# Editing a nanobody against a bacterial GerMN domain protein

The target is a bacterial GerMN domain-containing protein, possibly just one domain of it, and the binder is a nanobody.

Target sequence: MGAPPETVSVWFHRDGAPAAVERSVPGAGVEAALRALVRGPTGAERAAGYTSWFSDATRSVVRTVEVDSSRVTVDFDAELMTLAPGAGSSSGSGQLLESLDSTVLQFPWVRTAEYRMAGSCAEFWGWLQRECTVVRR

Starting design: EVQLVESGGGLVQPGGSLRLSCAASGRTFSTDYMGWFRQAPGQEREFVALINWKSGSPDYSDSAKGRFTISRDNAKNTVYLQMNSLKPEDTGVYFCAAIRIRGPAYDYWGQGTQVTVSS

Structure prediction before any mutation:
């Protein structure tokens, strides 16, 4: 017995600005949205000008998505740093965070998001040349 | 300016029921979601239930599923929370929220209504 299909947005970039595309998944929630995000744009979406640090190569980089009340914690496999190496740059990290933040915060019940790399907030944010930060709505 | 006014809180015994209402007012009221968060003393405000304003599709926290029902009346700009099978751990201040996530993002909050579940 499956849940009714739901639509979630995932946020990529187009023409230098954040741009959402929709995904239809059974029982959609924040975890499904994040796992769809890291698969990146489809070939048709790329042909239409959508870009992302995420691609088929990064499709498995989300290790866990944990929800505690209104707090979402996303833990990434450290391979993400190798698979999306430009995302650690000054401009690249802005685009990465825009994609992650917009995708997680589309869910109105989410008040905070935490991003970790192999369990470590400092590792994720240090990769981006920033301090460990809790993202707040 | 949008104002959210909650009502329906009170003291109830375990197993009892309450119905919360929240009326939104304001000349330019527009929202993507409305619903309820709650806060017990010493704890962070936590999600209870939200309803998509256009579609009417509800979403519930794990603690609310099966016991609480959110509904809305678009004509009255009002959201309701029917709370059944209340437990002492449901005690807290229940805040109405209107959340806009498209365009300029805004969260509007009510003043809260106290719900106390005690023998």
């Amino acid at each position: 017995m499956g849940a009714p299909p739901e639509t979630v947005s995932v946020w990529f970039h187009r023409d230098g600005a954040p741009a959402a595309v929709e995904r239809s998944v059974p029982g959609a929630g924040v975890e499904a949205a994040l796992r769809a995000l890291v698969r990146g744009p489809t070939g048709a979406e790329r042909a239409a000008g959508y870009t992302s640090w995420f691609s088929d190569a990064t499709r498995s980089v989300v290790r866990t998505v944990e929800v505690d009340s209104s707090r979402v914690t996303v833990d990434f496999d450290a391979e993400l740093m190798t698979l999306a190496p430009g995302a650690g740059s000054s401009s690249g990290s802005g685009q990465l965070l825009e994609s992650l933040d917009s995708t997680v915060l589309q869910f109105p019940w989410v008040r905070t998001a935490e991003y970790r790399m192999a369990g470590s907030c400092a590792e994720f944010w240090g990769w981006l040349q920033r301090e460990c930060t809790v993202v707040r709505r | 300016e949008v104002q959210l006014v909650e009502s329906g809180g009170g003291l109830v015994q375990p197993g009892g029921s309450l119905r919360l209402s929240c009326a939104a007012s304001g000349r330019t009221f527009s929202t993507d979601y409305m619903g309820w968060f709650r806060q017990a003393p010493g704890q962070e405000r936590e999600f209870v239930a939200l309803i998509n304003w256009k579609s009417g599709s509800p979403d519930y926290s794990d603690s609310a599923k099966g016991r609480f029902t959110i509904s809305r009346d678009n004509a009255k700009n009002t959201v309701y929370l029917q709370m059944n099978s209340l437990k002492p751990e449901d005690t807290g201040v229940y805040f109405c929220a209107a959340i806009r996530i498209r365009g300029p993002a805004y969260d509007y909050w009510g003043q809260g209504t106290q719900v106390t579940v005690s023998s």

Numbering is sequential along each chain and follows no antibody scheme. All structures and outcomes here come from computation, and none from an experiment.

The starting design gathers around a target loop containing P108, W109 and R111. The binder's Y33 (CDR1), L50 (CDR2) and I99 (CDR3) surround target P108, while binder L50 and F47 lie against target W109. In CDR3, I101 meets target Q106, and D107 forms a salt bridge with target R111 and rests against target R137.

The framework also takes part. Binder F37 contacts target R111, binder E44 pairs with target R71, and a backbone hydrogen bond links binder F47 to target S70.

Each edit is made to the binder in the working design, meaning the best design so far.

## Y33E and L50I

Binder Y33 rests on target P108, and binder L50 spans target P108 and W109. What happens when the ring becomes an acid and the leucine becomes its isomer?

Prediction: Computed binding goes down, and the starting design stays. The variant cannot be placed reliably, so its contacts are unknown. Glutamate may be a poor partner for proline's nonpolar ring, but either edit could be responsible.

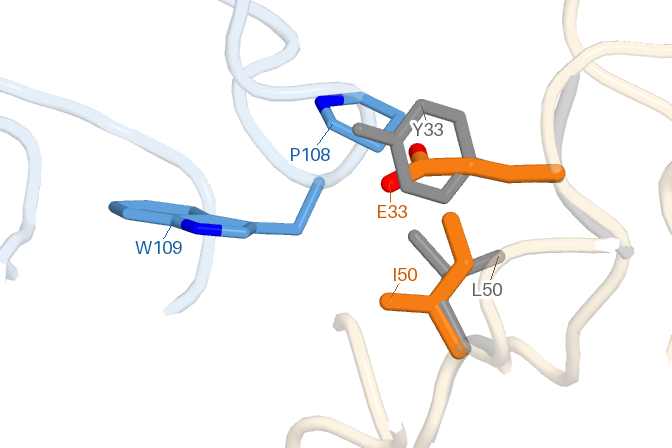
Y33E and L50I are laid onto the earlier pose, with old side chains gray, new ones orange, and target P108 and W109 blue. In every panel, a dashed line is a polar contact in that particular model; the text counts only contacts that most of the models share.

## Y33N and L50K

The same two residues covering target P108 and W109 now become a small amide and a flexible cation. How does this pair fare?

Prediction: The design ranks worse and is dropped, with no dependable binding geometry. Both edits bring polar groups to a largely nonpolar patch, where shedding their water is probably costly.

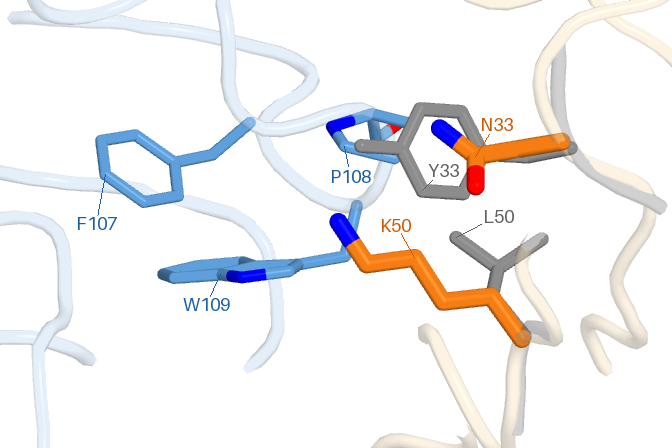
L50K and Y33N are overlaid on the earlier pose beside target F107, P108 and W109.

## L50I and D59I

Binder L50 contacts target P108 and W109, while binder D59, also in CDR2, only grazes that tryptophan. What does isoleucine at both positions do?

Prediction: The pair is predicted to be harmful and is not kept. Its placement is too uncertain to yield contacts. Isoleucine branches closer to the backbone than leucine and may fit position 50 poorly, though D59I could also contribute.

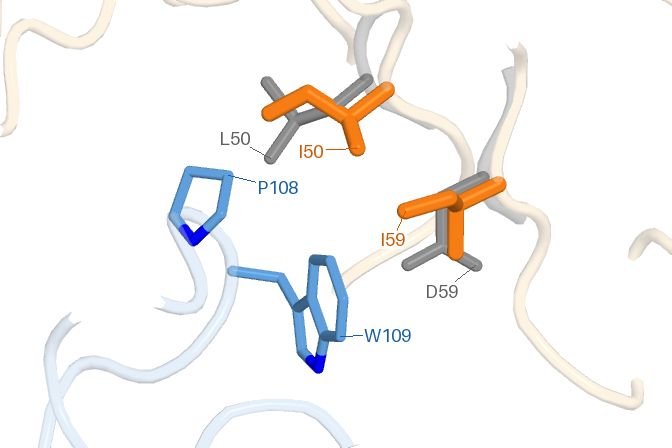
L50I and D59I are shown with target P108 and W109.

## D59K and A105F

Binder D59 grazes target W109, and binder A105 in CDR3 has no regular partner. What follows from reversing the first one's charge and giving the second a ring?

Prediction: Computed binding goes up, and both edits enter the working design. Binder K59 now lies against target W109, and binder I101 gains contact with target P108. Lysine's long chain and positive charge plausibly suit an aromatic neighbour. Binder F105 makes no lasting contact here, but the two edits' effects cannot be separated.

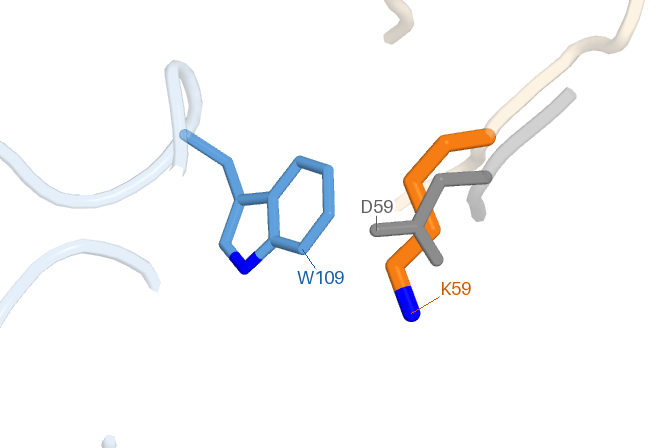
D59K is shown beside target W109.

## Y33N and D107E

Binder Y33 covers target P108, and binder D107 now forms salt bridges with target R111 and R137. How do a smaller residue at 33 and a longer acid at 107 compare?

Prediction: This design ranks far worse, so the working design stands. No trustworthy pose emerges. Aromatic rings stack well on proline, making the lost tyrosine a plausible cause, although the longer acid may also fit badly.

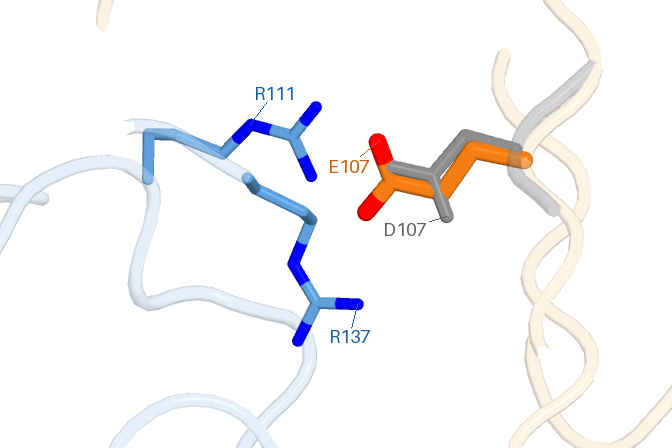
D107E is superimposed on the earlier pose near target R111 and R137.

## L50I, R102Y and D107E

Binder L50 touches target P108 and W109, binder R102 has no steady partner, and binder D107 pairs with target R111 and R137. What comes of two conservative swaps and a new tyrosine?

Prediction: Computed binding goes down sharply, and the edits are discarded. The complex is too uncertain to explain why. L50I and D107E have each appeared in other losing designs, suggesting that preserving a side chain's chemistry may not make up for altering its shape.

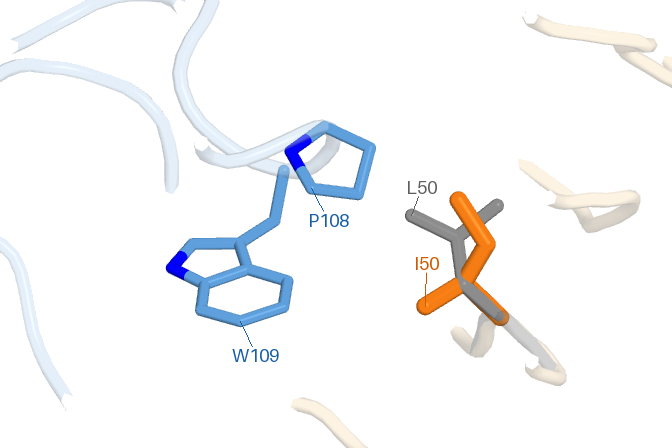
L50I is laid onto the earlier pose next to target P108 and W109.

## T31I and G103R

Neither T31 in CDR1 nor G103 in CDR3 touches the target consistently. What is the effect of larger side chains there?

Prediction: The design ranks far better and becomes the working design. Binder R103 reaches target P18 and S102, hydrogen bonding to the serine. Binder F105 also gains target S102, while binder F47 loses its hydrogen bond to target S70. Since binder I31 makes no steady contact, the gain probably comes from CDR3 engaging the target helix, though neither edit is tested alone.

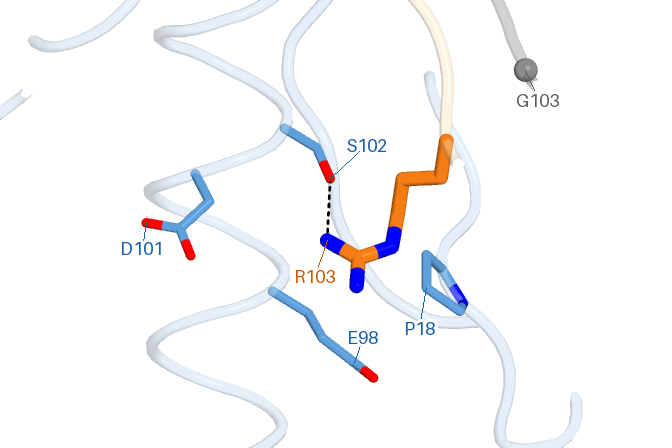
G103R is shown with target P18, E98, D101 and S102.

## K59D, Y106V and D107T

Binder K59 lies against target W109, binder Y106 has no regular contact, and binder D107 bridges target R111 and R137. What if 59 reverts to aspartate and the other two become small, neutral and branched?

Prediction: Computed binding is about unchanged, and the working design stays. Binder D59 only brushes target W109, and binder V106 and T107 skim target R137. Binder I99 gains that arginine, while binder R103 loses target P18 and its hydrogen bond to target S102. The salt bridges appear dispensable, although gains and losses may be cancelling.

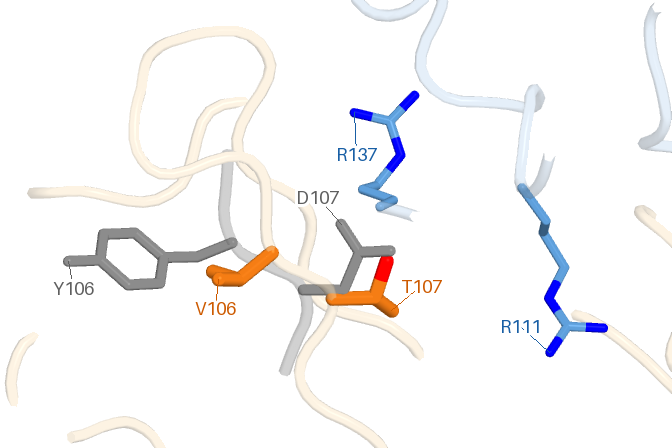
D107T and Y106V are shown near target R111 and R137.

## L50V, I99P and D107I

Binder L50 and I99 flank target P108, with the leucine also reaching target W109, and binder D107 pairs with target R111 and R137. How do three nonpolar replacements perform?

Prediction: Together they are predicted to be harmful and are set aside. Binder V50 and P99 still meet target P108, but the valine misses target W109. Binder I107 rests on target R137. Target R111 gains a backbone hydrogen bond with binder R45 but loses the binder's own W109, and binder R103 leaves target P18. Thinner coverage of the target loop may explain the decline.

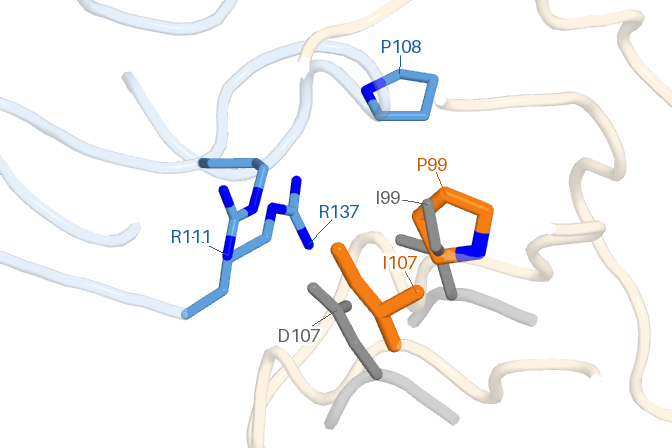
D107I and I99P are shown with target P108, R111 and R137.

## I101V and F105I

Binder I101 contacts target Q106 and P108, and binder F105 sits against target S102 and L105. What happens when both shrink but stay hydrophobic?

Prediction: The result ranks worse and is not carried forward. Binder V101 keeps both partners, whereas binder I105 makes only glancing contact with target L105 and R137. This points tentatively to the loss of the broad ring against the helix.

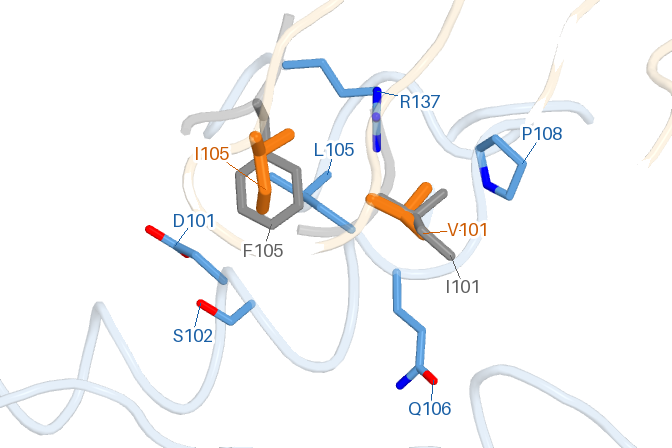
I101V and F105I are shown among target D101, S102, L105, Q106, P108 and R137.

## Y33I and D107Q

Binder Y33 rests on target P108, and binder D107 pairs with target R111 and R137. What do a branched hydrocarbon and a neutral amide do in their places?

Prediction: Computed binding goes down steeply, leaving the working design unchanged. The variant has no reliable placement. Because an earlier design loses the charge at 107 without a net penalty, the missing ring or glutamine's extra length seems a likelier cause.

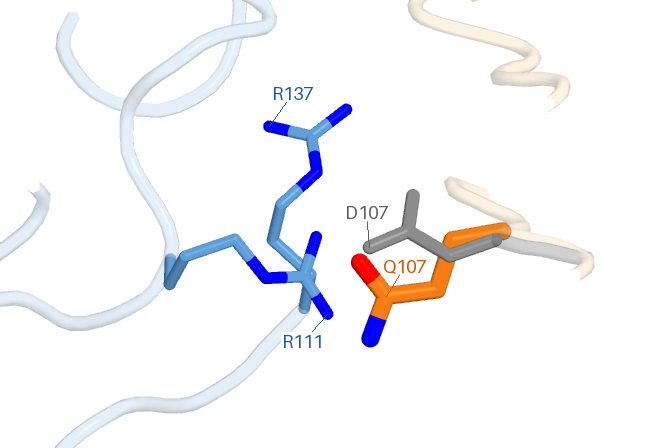
D107Q is overlaid on the earlier pose beside target R111 and R137.

## Y33M and R102Q

Binder Y33 covers target P108, while binder R102 now lightly brushes target W11. How does the design respond to methionine and glutamine?

Prediction: It ranks worse, and neither edit is kept. Binder M33 scarcely reaches target P108, and binder Q102 has no lasting contact. Binder L50 also loses target W109, and binder I101 loses target Q106. The tyrosine may therefore help seat the surrounding interface in a way a flexible chain cannot.

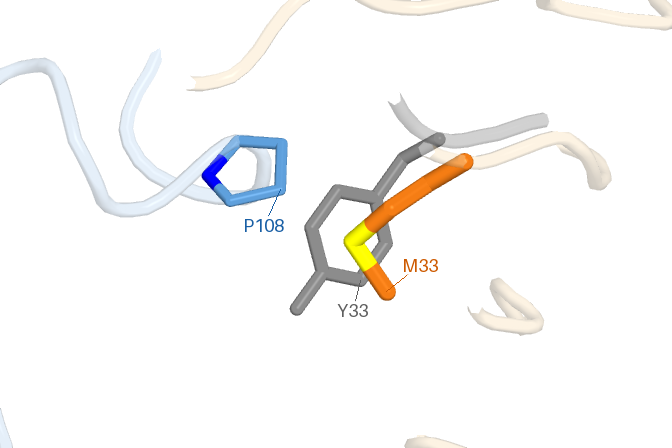
Y33M is shown beside target P108.

## R103K and F105Y

Binder R103 contacts target P18 and hydrogen bonds to target S102, while binder F105 meets target S102 and L105. What happens when each becomes a close chemical relative?

Prediction: The swaps are predicted to be harmful and are dropped. Binder K103 merely grazes target E98, and binder Y105 retains only target L105. Neither holds target S102, so positive charge and an aromatic ring alone seem insufficient at this helix.

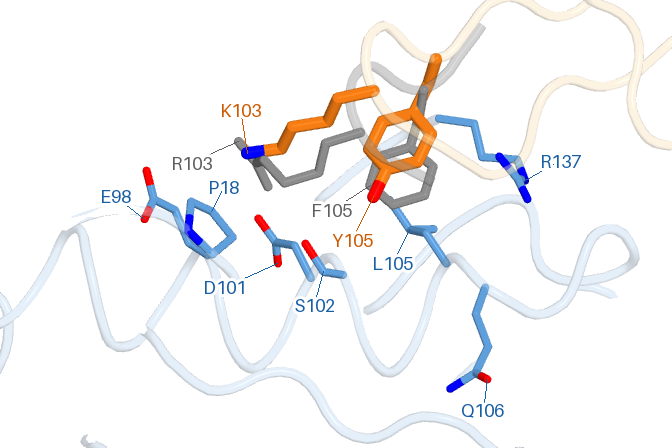
F105Y and R103K are shown with target P18, E98, D101, S102, L105, Q106 and R137.

## Y33A, K59R and I101L

Binder Y33 touches target P108, binder K59 touches target W109, and binder I101 spans target Q106 and P108. What results from trimming the tyrosine to alanine alongside two conservative edits?

Prediction: The design ranks far worse and is rejected. Without a credible pose, no new contacts can be assigned. Uncovering the proline would fit the other results at position 33, but the companion edits may share the blame.

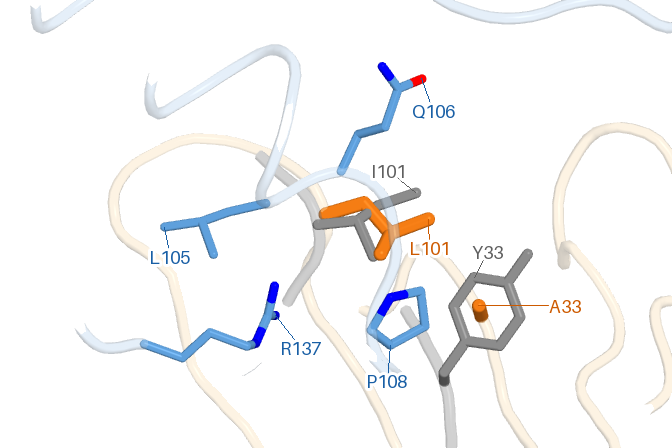
I101L and Y33A are shown near target L105, Q106, P108 and R137.

## L50I and I99M

Binder L50 and I99 both lie against target P108, and the leucine also meets target W109. What if both change shape while staying nonpolar?

Prediction: Computed binding goes down by a large margin, and the working design holds. The binder's position is unresolved. Every design containing L50I ranks worse, which suggests a need for leucine's shape, although that edit never appears alone.

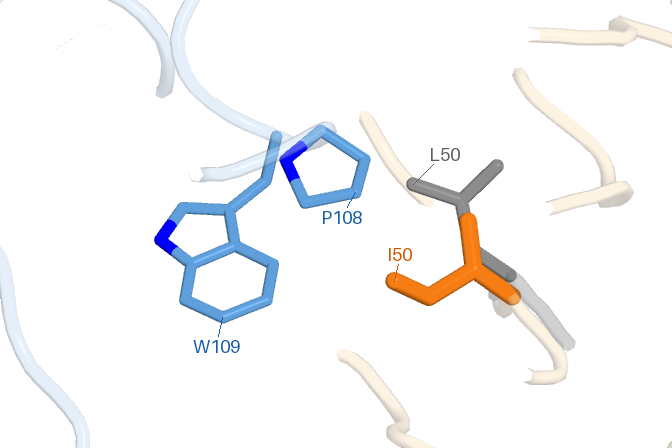
L50I is shown with target P108 and W109.

## I99V, Y106V and D107T

Binder I99 contacts target P108, binder Y106 has no steady partner, and binder D107 bridges target R111 and R137. How do two valines and a threonine fare?

Prediction: The combination is predicted to be helpful and is adopted. Binder V99 touches both target P108 and R137, while binder V106 and T107 skim that arginine. Binder R103 loses target P18 and its hydrogen bond to target S102. Relative to the earlier design with Y106V and D107T, this one keeps K59 and adds I99V, so either difference could supply the advantage.

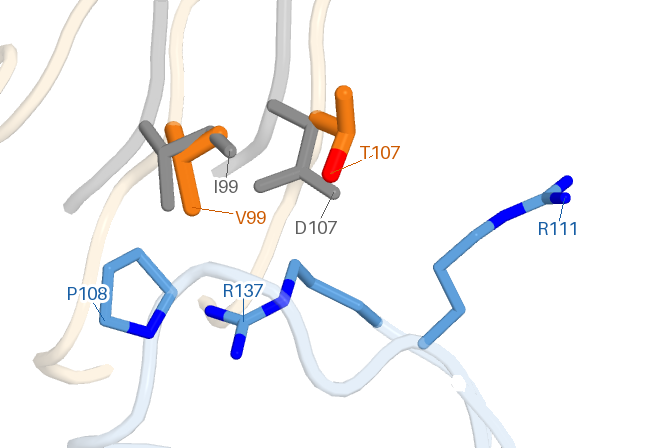
I99V and D107T are shown with target P108, R111 and R137.

## The final design and what the target favors

The best design carries T31I, D59K, I99V, G103R, A105F, Y106V and D107T. It ranks far better than the start, and its interface is predicted with confidence.

Final design: EVQLVESGGGLVQPGGSLRLSCAASGRTFSIDYMGWFRQAPGQEREFVALINWKSGSPKYSDSAKGRFTISRDNAKNTVYLQMNSLKPEDTGVYFCAAVRIRRPFVTYWGQGTQVTVSS

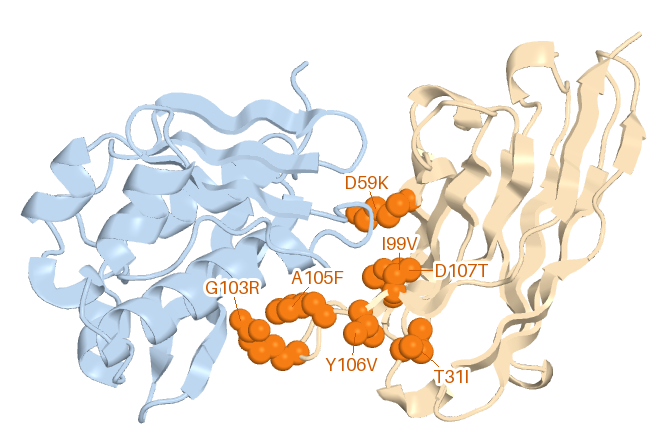
The whole final complex shows the target in pale blue and the binder in pale orange, with side chains that differ from the start as orange spheres.

The predictions favor a closely fitted, largely nonpolar surface around target P108 and W109. Binder Y33, L50, V99 and I101 enclose the proline, while binder F47, L50 and K59 meet the tryptophan. Along the target helix, they favor phenylalanine at binder position 105 and arginine at 103, although that arginine is not among the final design's main contacts.

Around this core, binder F37 and W109 contact target R111, binder E44 pairs with target R71, and binder R100 makes a backbone hydrogen bond with target R137. Binder position 107 need not be acidic, since threonine serves alongside V106.

The predictions argue against replacing binder Y33 or L50, lengthening residue 107 to glutamate or glutamine, or assuming that similar residues can stand in for binder R103 and F105. Because these edits all come in combinations, the firmest lesson is the most repeated one: keep tyrosine at 33 and leucine at 50.